Fitting a nanobody to a RelE/ParE family toxin

A surface that mixes greasy side chains with charged ones poses a double problem: a binder must cover the nonpolar atoms while leaving the charges with water or a suitable partner. The target here, a type II toxin-antitoxin system RelE/ParE family toxin from Planctomycetia, offered such a surface, with leucines, valines and aromatic rings lying among arginines and glutamates.

Target sequence: MATERYHPLFVEDLRDACEYYDSIEPALGLRFRDSVRSVVREIVTRPESFGRIGGDFRGAMIRRFPYVVVFVTEGNCRIIYGLRHAASNRGDYVTRQF

Starting nanobody: EVQLVESGGGLVQPGGSLTLSCAASGFTFSDYDMAWYRQAPGKKRELVAGIDIDGNTGYMDSVKGRFTISRDNAKNSVYLQMNSLRAEDTAVYYCAAEIFNLGSERLLERYWGQGTLVTVSS

The predicted pose of the binder on its target:
Amino acid sequence: MATERYHPLFVEDLRDACEYYDSIEPALGLRFRDSVRSVVREIVTRPESFGRIGGDFRGAMIRRFPYVVVFVTEGNCRIIYGLRHAASNRGDYVTRQF
Amino acid sequence: EVQLVESGGGLVQPGGSLTLSCAASGFTFSDYDMAWYRQAPGKKRELVAGIDIDGNTGYMDSVKGRFTISRDNAKNSVYLQMNSLRAEDTAVYYCAAEIFNLGSERLLERYWGQGTLVTVSS
């Protein structure tokens, strides 16, 4: 069975994004959350379906929102490293450590 | 039912110190990230300090070196030691507990205390 772990910085990124969309409209915030949940489940199930974005890191674009979930696979575990706006500098996630 | 009860607020002169405490119940305390937020009148609530389940800490820039967050999992408590207090530290301080839960509607479950007032005035 595949498992997942979440980097603390991913949780911080998620909080910021959720607060942003909530401030525009609560319903939009809920749709954003649904899209995050969906892509994380796909990462757990089929991590190889997402392209590499540098080193061992892969990126999964969140449907309908300009965010990428950055992750790495270690055996049967997926480590969710960050949530970055699609236009941001991708180098920041490579330097994050557990 | 989750409860977070803050204490330790009060009136203090500039340069003084206070220790805030937050007693938690109704959840597995060691599984939650803990934080202190503050809100001054007319301003947005802002993160002051956080401490994760592994004990890693983070602070807003204006309090670094003056404030220290700590947790005691045996007592289900989180603390904020505030030193060298300034007038701009005047605010209601809130304890918060947060956990990420993929299965929940909101993904992030956050609980708030009722707050404790800190007034820094001569």
């Amino acid at each position: 069975m595949a498992t997942e772990r979440y980097h603390p910085l991913f949780v911080e990124d998620l909080r910021d994004a959720c607060e942003y969309y909530d401030s525009i409209e609560p319903a939009l915030g809920l749709r954003f959350r649904d899209s995050v949940r969906s892509v994380v489940r796909e990462i757990v199930t089929r991590p190889e379906s997402f392209g590499r974005i540098g080193g061992d890191f892969r990126g999964a674009m969140i449907r309908r929102f300009p965010y990428v979930v950055v992750f790495v696979t270690e055996g049967n575990c997926r480590i969710i490293y960050g949530l970055r706006h699609a236009a941001s500098n991708r180098g920041d996630y490579v330097t994050r450590q557990f | 039912e989750v409860q977070l009860v803050e204490s330790g607020g009060g009136l203090v002169q500039p340069g003084g110190s206070l220790t805030l405490s937050c007693a938690a119940s109704g959840f597995t305390f060691s599984d939650y990230d803990m934080a202190w937020y503050r809100q001054a009148p007319g301003k947005k609530r802002e993160l002051v300090a956080g401490i994760d389940i592994d004990g890693n800490t983070g602070y807003m820039d204006s309090v670094k070196g003056r404030f220290t967050i700590s947790r005691d999992n045996a007592k289900n408590s989180v603390y904020l030691q505030m030193n060298s207090l300034r007038a701009e530290d005047t605010a209601v301080y809130y304890c918060a507990a947060e956990i990420f839960n993929l299965g929940s509607e909101r993904l992030l479950e956050r609980y708030w205390g009722q707050g404790t007032l800190v007034t820094v005035s001569s």

Residues were numbered sequentially along each chain, without an antibody numbering scheme. However plausible, the structures and binding effects described here were computed, not measured. At the start, the nanobody's CDR3 loop lay mainly against the target's helices. Each trial modified the best design so far, called the parent.

Trial 1 combined N56K in CDR2 with E98L and F100V in CDR3. Asn56 had no stable partner, Glu98 formed a salt bridge with target Arg15, and Phe100 rested on target Tyr6, Phe10 and Leu14. Predicted binding was greatly improved, and this design became the parent. Lys56 grazed target Glu74, Leu98 met Val11, and Val100 kept Tyr6, while the backbone of binder Leu102 gained a hydrogen bond to target Arg41. The loop may have settled better, but this trial alone could not apportion the credit.

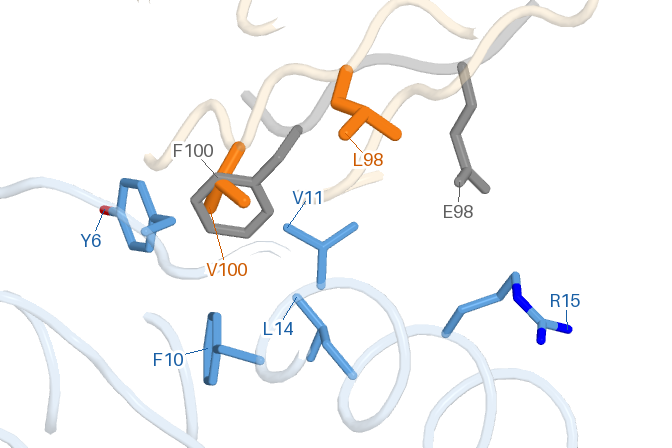
F100V and E98L near target Tyr6, Val11 and Arg15, with old side chains gray, new ones orange and target residues blue. Here and below, any dashes link polar atoms that lie close in one sampled model; the text goes by what most predictions agree on, which may be fewer bonds.

Trial 2 made the replacement L107D in CDR3, where the leucine lay against target Leu14, Arg33 and Val36. The variant came out far behind in the prediction and could not be placed reliably on the target. Burying a carboxylate among nonpolar atoms was probably costly, even with an arginine nearby.

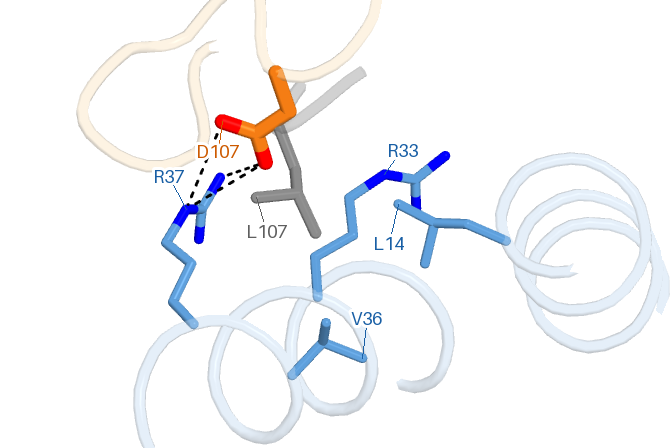
L107D among target Leu14, Arg33, Val36 and Arg37.

Trial 3 joined L102T, R106F and R110H, all in CDR3. Leu102 touched target Arg37, Val40 and Arg41, its backbone hydrogen-bonded to both arginines. The Arg106 backbone bonded to target Arg33, and Arg110 paired with target Glu12 while lying against Arg15. The set was expected to hurt badly. No dependable binding geometry emerged, so the damage could not be traced to one replacement.

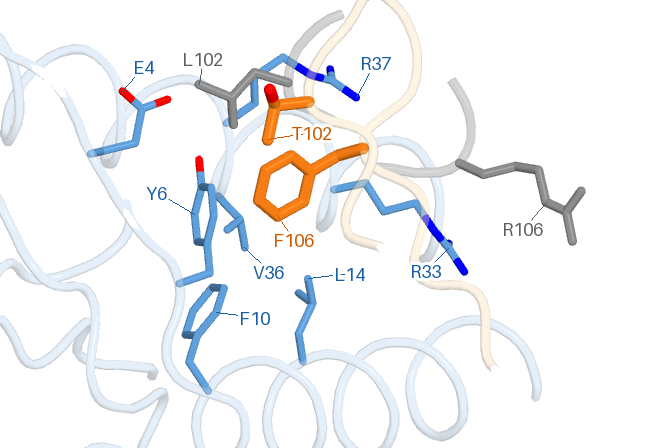
L102T and R106F near target Tyr6, Arg33 and Arg37.

Trial 4 tested L102F alone, changing the leucine that lay on target Val40 between Arg37 and Arg41. Predicted binding was sharply reduced, and the nanobody's placement was again uncertain. Phenylalanine preserved the nonpolar character, so its size or rigid shape was the likelier problem.

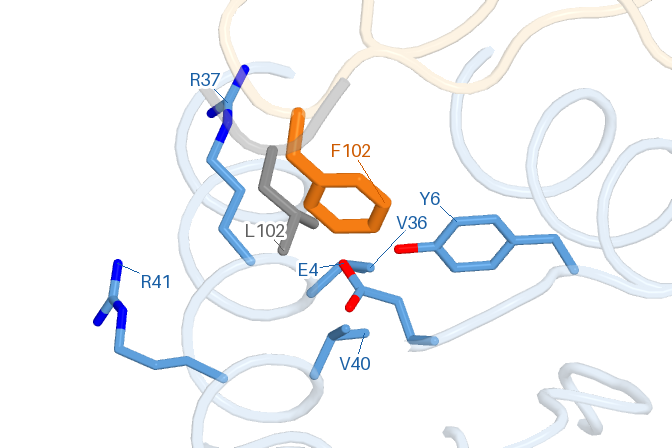
L102F beside target Arg37, Val40 and Arg41.

In trial 5, K56R replaced the lysine that only brushed target Glu74. This was predicted to boost binding and was carried forward. Arg56 formed a salt bridge with that glutamate and leaned on target Ile79. Arginine's longer reach and broad guanidinium group probably allowed contacts that lysine had missed.

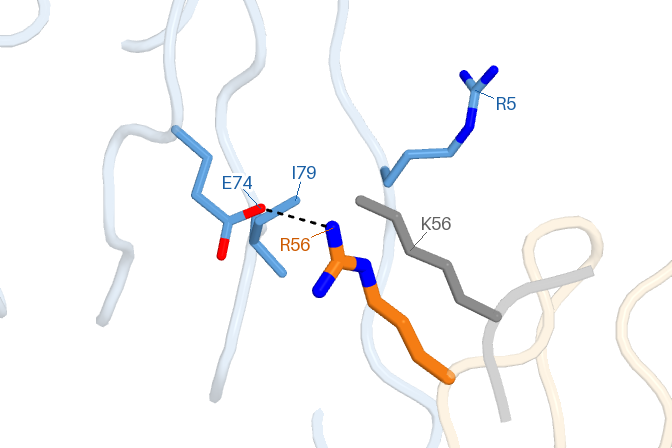
K56R with target Arg5, Glu74 and Ile79.

Trial 6 brought together L98V, R106G and L108F in CDR3. Both leucines touched target Val11, Leu108 also met target Arg15, and the Arg106 backbone bonded to target Arg33. In the prediction it fell far behind the parent. The nanobody shifted: Val98 kept Val11 and Phe108 added target Leu14, but Gly106 lost the hydrogen bond, and binder Ile53 and Glu105 slipped off target Arg5 and Leu30, respectively. Either added bulk or glycine's flexibility could have disturbed the loop.

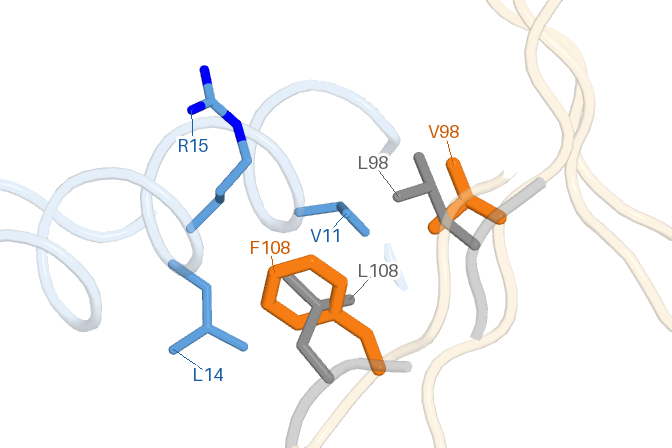
L108F and L98V against target Val11, Leu14 and Arg15.

Trial 7, V100F, restored the starting residue where valine touched target Tyr6. It was predicted to diminish binding greatly. The ring again reached target Phe10 and Leu14, but binder Leu107 lost Leu14 and picked up target Arg37. The two binder side chains seemed to compete for space, suggesting that F100V had contributed to the first gain. A residue could evidently touch more of the target and still make a poorer interface.

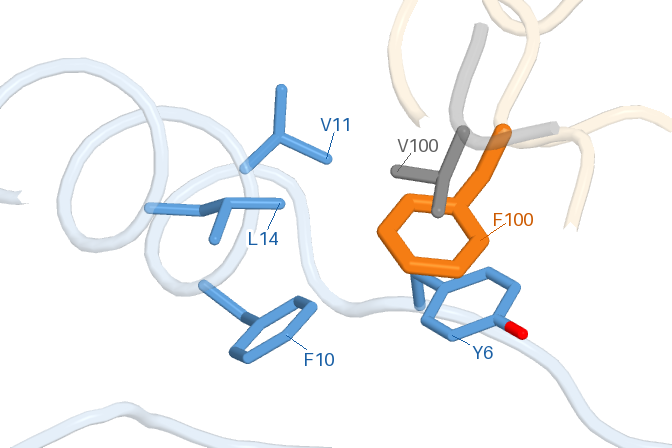
V100F beside target Tyr6, Phe10, Val11 and Leu14.

Trial 8 combined D54W and T57I in CDR2 with V100L. Asp54 held a salt bridge to target Arg5, Thr57 skimmed target His7 and Pro8, and Val100 sat on target Tyr6. Predicted binding was much reduced, with no trustworthy arrangement of the complex. A lost charge pair and crowding at position 100 were both possible causes.

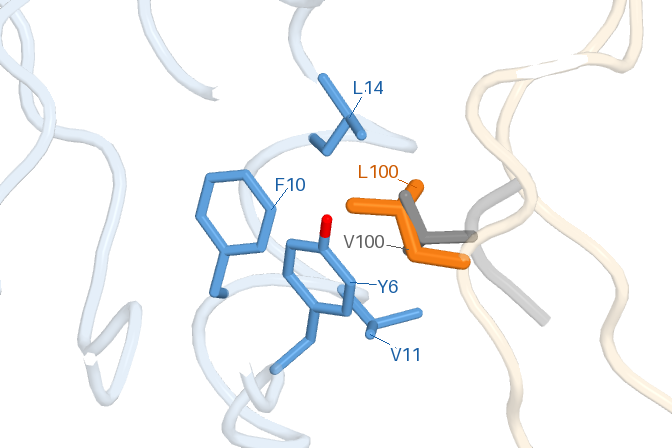
V100L near target Tyr6, Phe10, Val11 and Leu14.

Trial 9 made only D54N, exchanging the partner of target Arg5 for a neutral residue of similar shape. The replacement was expected to hurt. Asn54 had no salt bridge and scarcely reached the arginine. Because size hardly changed, the comparison pointed to the negative charge as the useful feature.

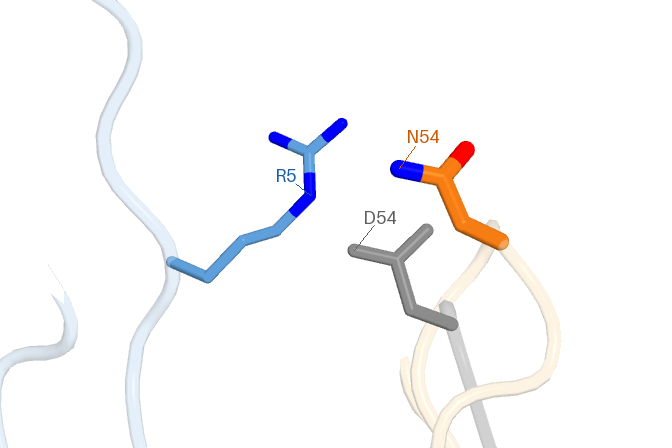
D54N next to target Arg5.

Trial 10 comprised L98E, V100F and R106P, at residues that contacted target Val11, Tyr6 and Arg33, respectively. It came out far behind in the prediction. Glu98 made only glancing contacts, without its original salt bridge, and Pro106 had no lasting partner. Phe100 spread across the nonpolar patch while binder Leu107 lost target Leu14 and Val36. This echoed trial 7, although the other replacements may have added to the loss.

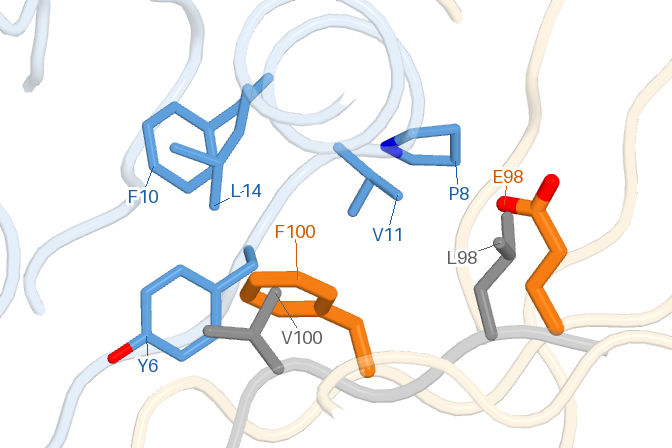
V100F and L98E with target Tyr6, Pro8, Val11 and Leu14.

Trial 11 introduced G50F in CDR2 with E105M and R110K. Gly50 lay just within reach of target Pro8, Glu105 rested on target Leu30, and Arg110, now paired with target Glu19, still pressed against Arg15. Predicted binding was reduced. Phe50 covered target His7, Pro8 and Phe98, but Met105 made only faint contacts, and Lys110, though paired with target Glu12, remained near Arg15. The new aromatic packing apparently did not make up for changes elsewhere.

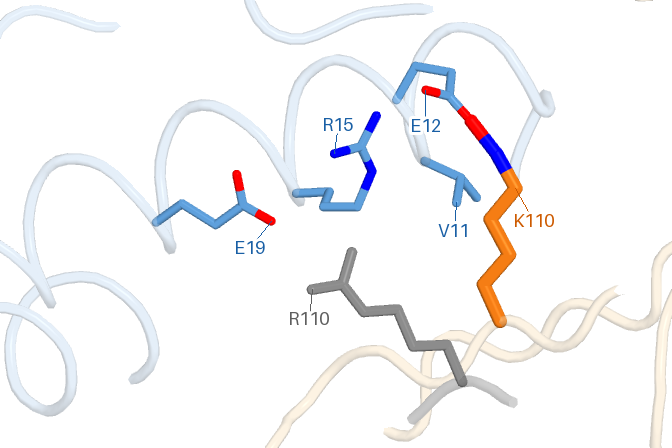
R110K among target Glu12, Arg15 and Glu19.

Trial 12 isolated L102T, at the leucine spanning target Arg37, Val40 and Arg41. This alone was expected to hurt severely. Thr102 retained only the packing on Arg37 and lost its backbone hydrogen bond. Taken with trial 4, the result suggested a site sized for leucine, with threonine too short or polar and phenylalanine too bulky.

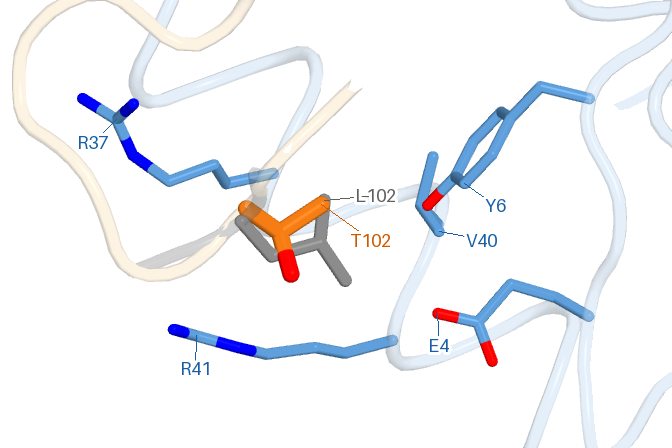
L102T beside target Arg37, Val40 and Arg41.

Trial 13 made I51L in CDR2, where isoleucine only grazed target Pro8. Predicted binding was essentially unchanged, and the parent was retained. Leu51 touched the proline just as lightly, so the interface probably had little means of distinguishing the two isomers.

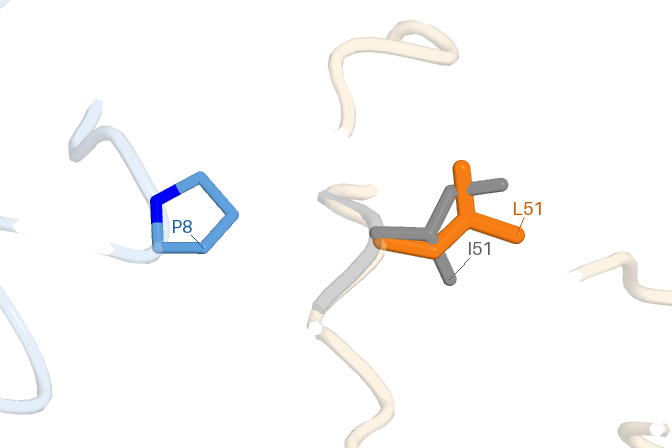
I51L near target Pro8.

In trial 14, I53F changed a CDR2 residue lying against target Arg5. The variant came out behind in the prediction. Phe53 lay against the same arginine, and the contacts did not explain the difference.

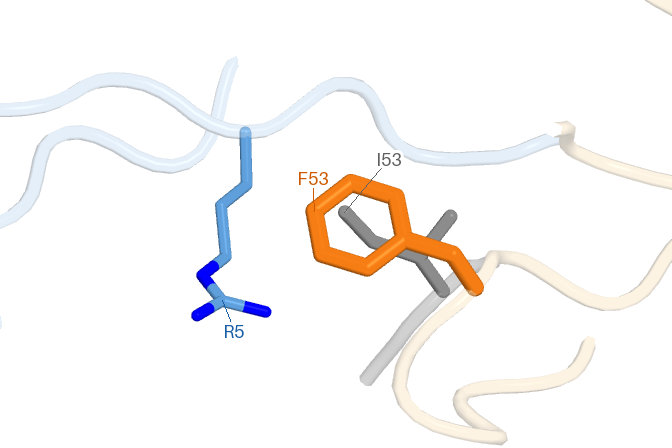
I53F alongside target Arg5.

Trial 15 tested E105N, where the glutamate leaned on target Leu30. It was predicted to diminish binding substantially. Asn105 left that leucine and merely skirted target Arg33 and Arg37, while contacts changed as far away as the binder's framework Leu47. Glutamate's length, and perhaps its charge near those arginines, may have helped position the loop.

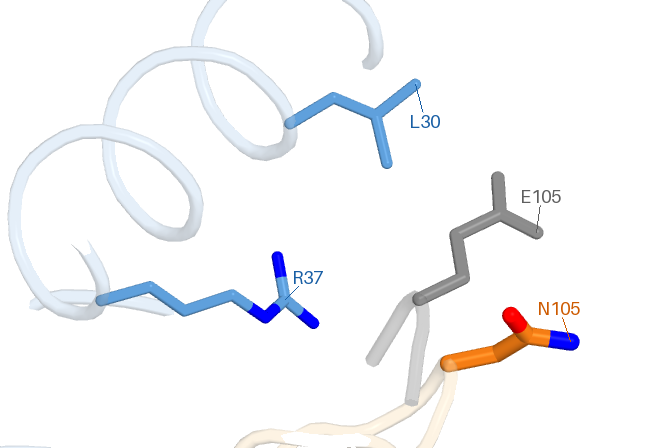
E105N with target Leu30 and Arg37.

Trial 16 made L107F, at the leucine nestled against target Leu14, Arg33 and Val36. Predicted binding was greatly reduced. Phe107 kept those partners and added target Arg37, but binder Glu105 lost target Leu30, and binder Arg106 lost its backbone bond to Arg33. The ring probably displaced its neighbours. With trial 2, this implied that both size and nonpolar character mattered here.

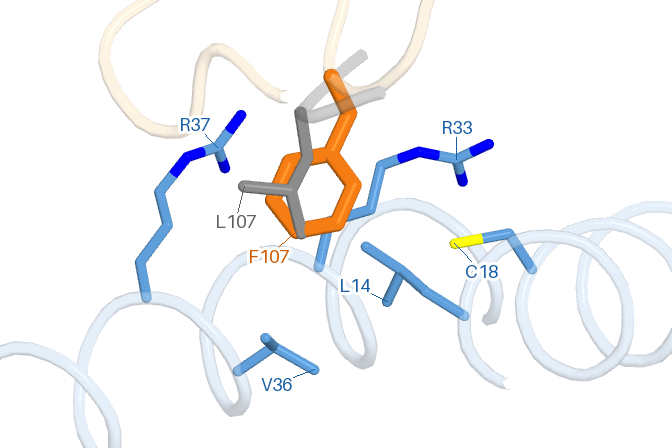
L107F among target Leu14, Arg33, Val36 and Arg37.

Trial 17 reversed a charge with R110E. Arg110 had a salt bridge to target Glu19 but lay against the similarly positive target Arg15. The variant came out ahead in the prediction and became the parent. Glu110 stayed against Arg15 and formed a salt bridge with it, although binder Arg56 lost its contact with target Ile79. Turning a repulsion into an attraction probably outweighed surrendering the old pair.

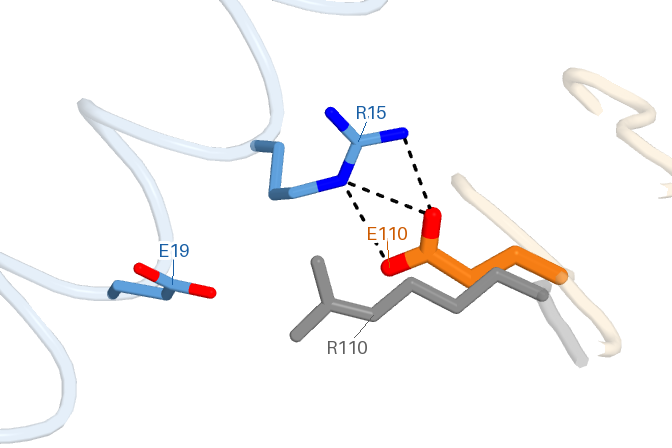
R110E near target Arg15 and Glu19.

Trial 18 combined G58L in CDR2 with S104E and L108E. Gly58 brushed target Phe98, the Ser104 backbone bonded to target Arg37, and Leu108 covered target Val11 and Arg15. Together they were expected to hurt greatly. Leu58 met target His7 and Glu104 kept the backbone bond, but Glu108 traded Val11 for target Leu14, and the loop lost its hydrogen bonds to target Arg33 and Arg41. A charge on the nonpolar patch was a plausible cause, though it was never tested alone.

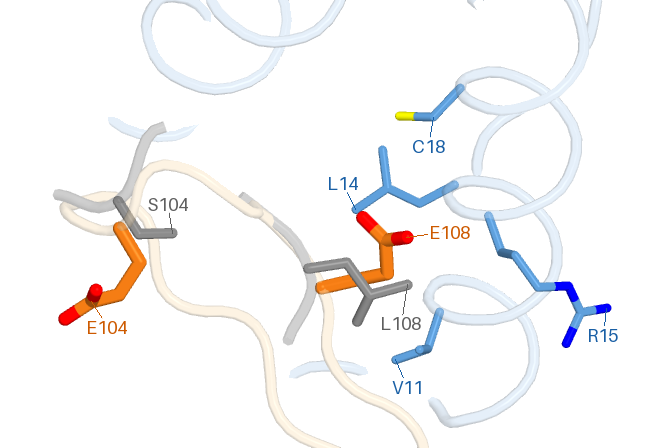
L108E and S104E with target Val11, Leu14 and Arg15.

Trial 19 made L98H, where leucine rested on target Val11. Predicted binding was improved, and the replacement was kept. His98 rested on the same valine, so the contacts offered no clear explanation. A ring that could pack while tolerating polar surroundings may have suited the spot.

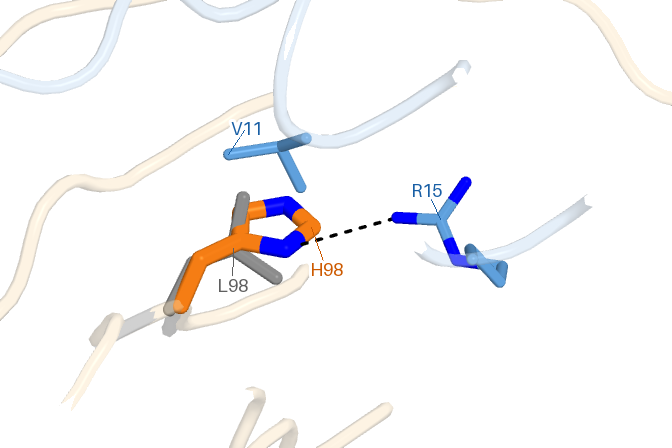
L98H beside target Val11 and Arg15.

The design from trial 19 was the best overall and came out far ahead of the start in the prediction, with a confidently modelled interface. It differed from the starting nanobody by N56R, E98H, F100V and R110E.

Final nanobody: EVQLVESGGGLVQPGGSLTLSCAASGFTFSDYDMAWYRQAPGKKRELVAGIDIDGRTGYMDSVKGRFTISRDNAKNSVYLQMNSLRAEDTAVYYCAAHIVNLGSERLLEEYWGQGTLVTVSS

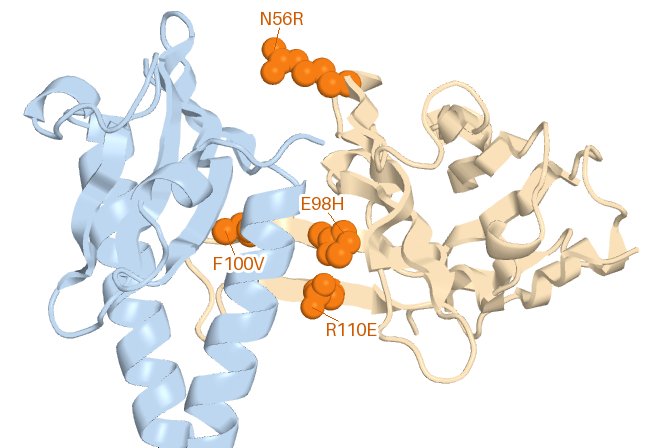
The whole final complex, with the target pale blue, the binder pale orange and side chains that differ from the start as orange spheres.

The predictions favored a CDR3 with modestly sized nonpolar side chains: Val100 on target Tyr6, Leu102 on target Val40 and its flanking arginines, and Leu107 on target Leu14 and Val36. Leu108 covered target Val11, Leu14 and Arg15, although it was changed only in combinations. Histidine was preferred to leucine at binder position 98, and glutamate to asparagine at 105. In this arrangement the loop's backbone hydrogen-bonded to target Arg33, Arg37 and Arg41.

Around that core, the predictions favored acidic side chains facing arginines, with binder Asp54 at target Arg5 and binder Glu110 at target Arg15. Arginine was preferred to lysine at binder position 56, although its salt bridge to target Glu74 was not evident in the final model. The things to avoid in the binder were phenylalanine at 53, 100, 102 or 107, short polar or charged replacements for Leu102 and Leu107, loss of the charge at 54, and a positive charge at 110.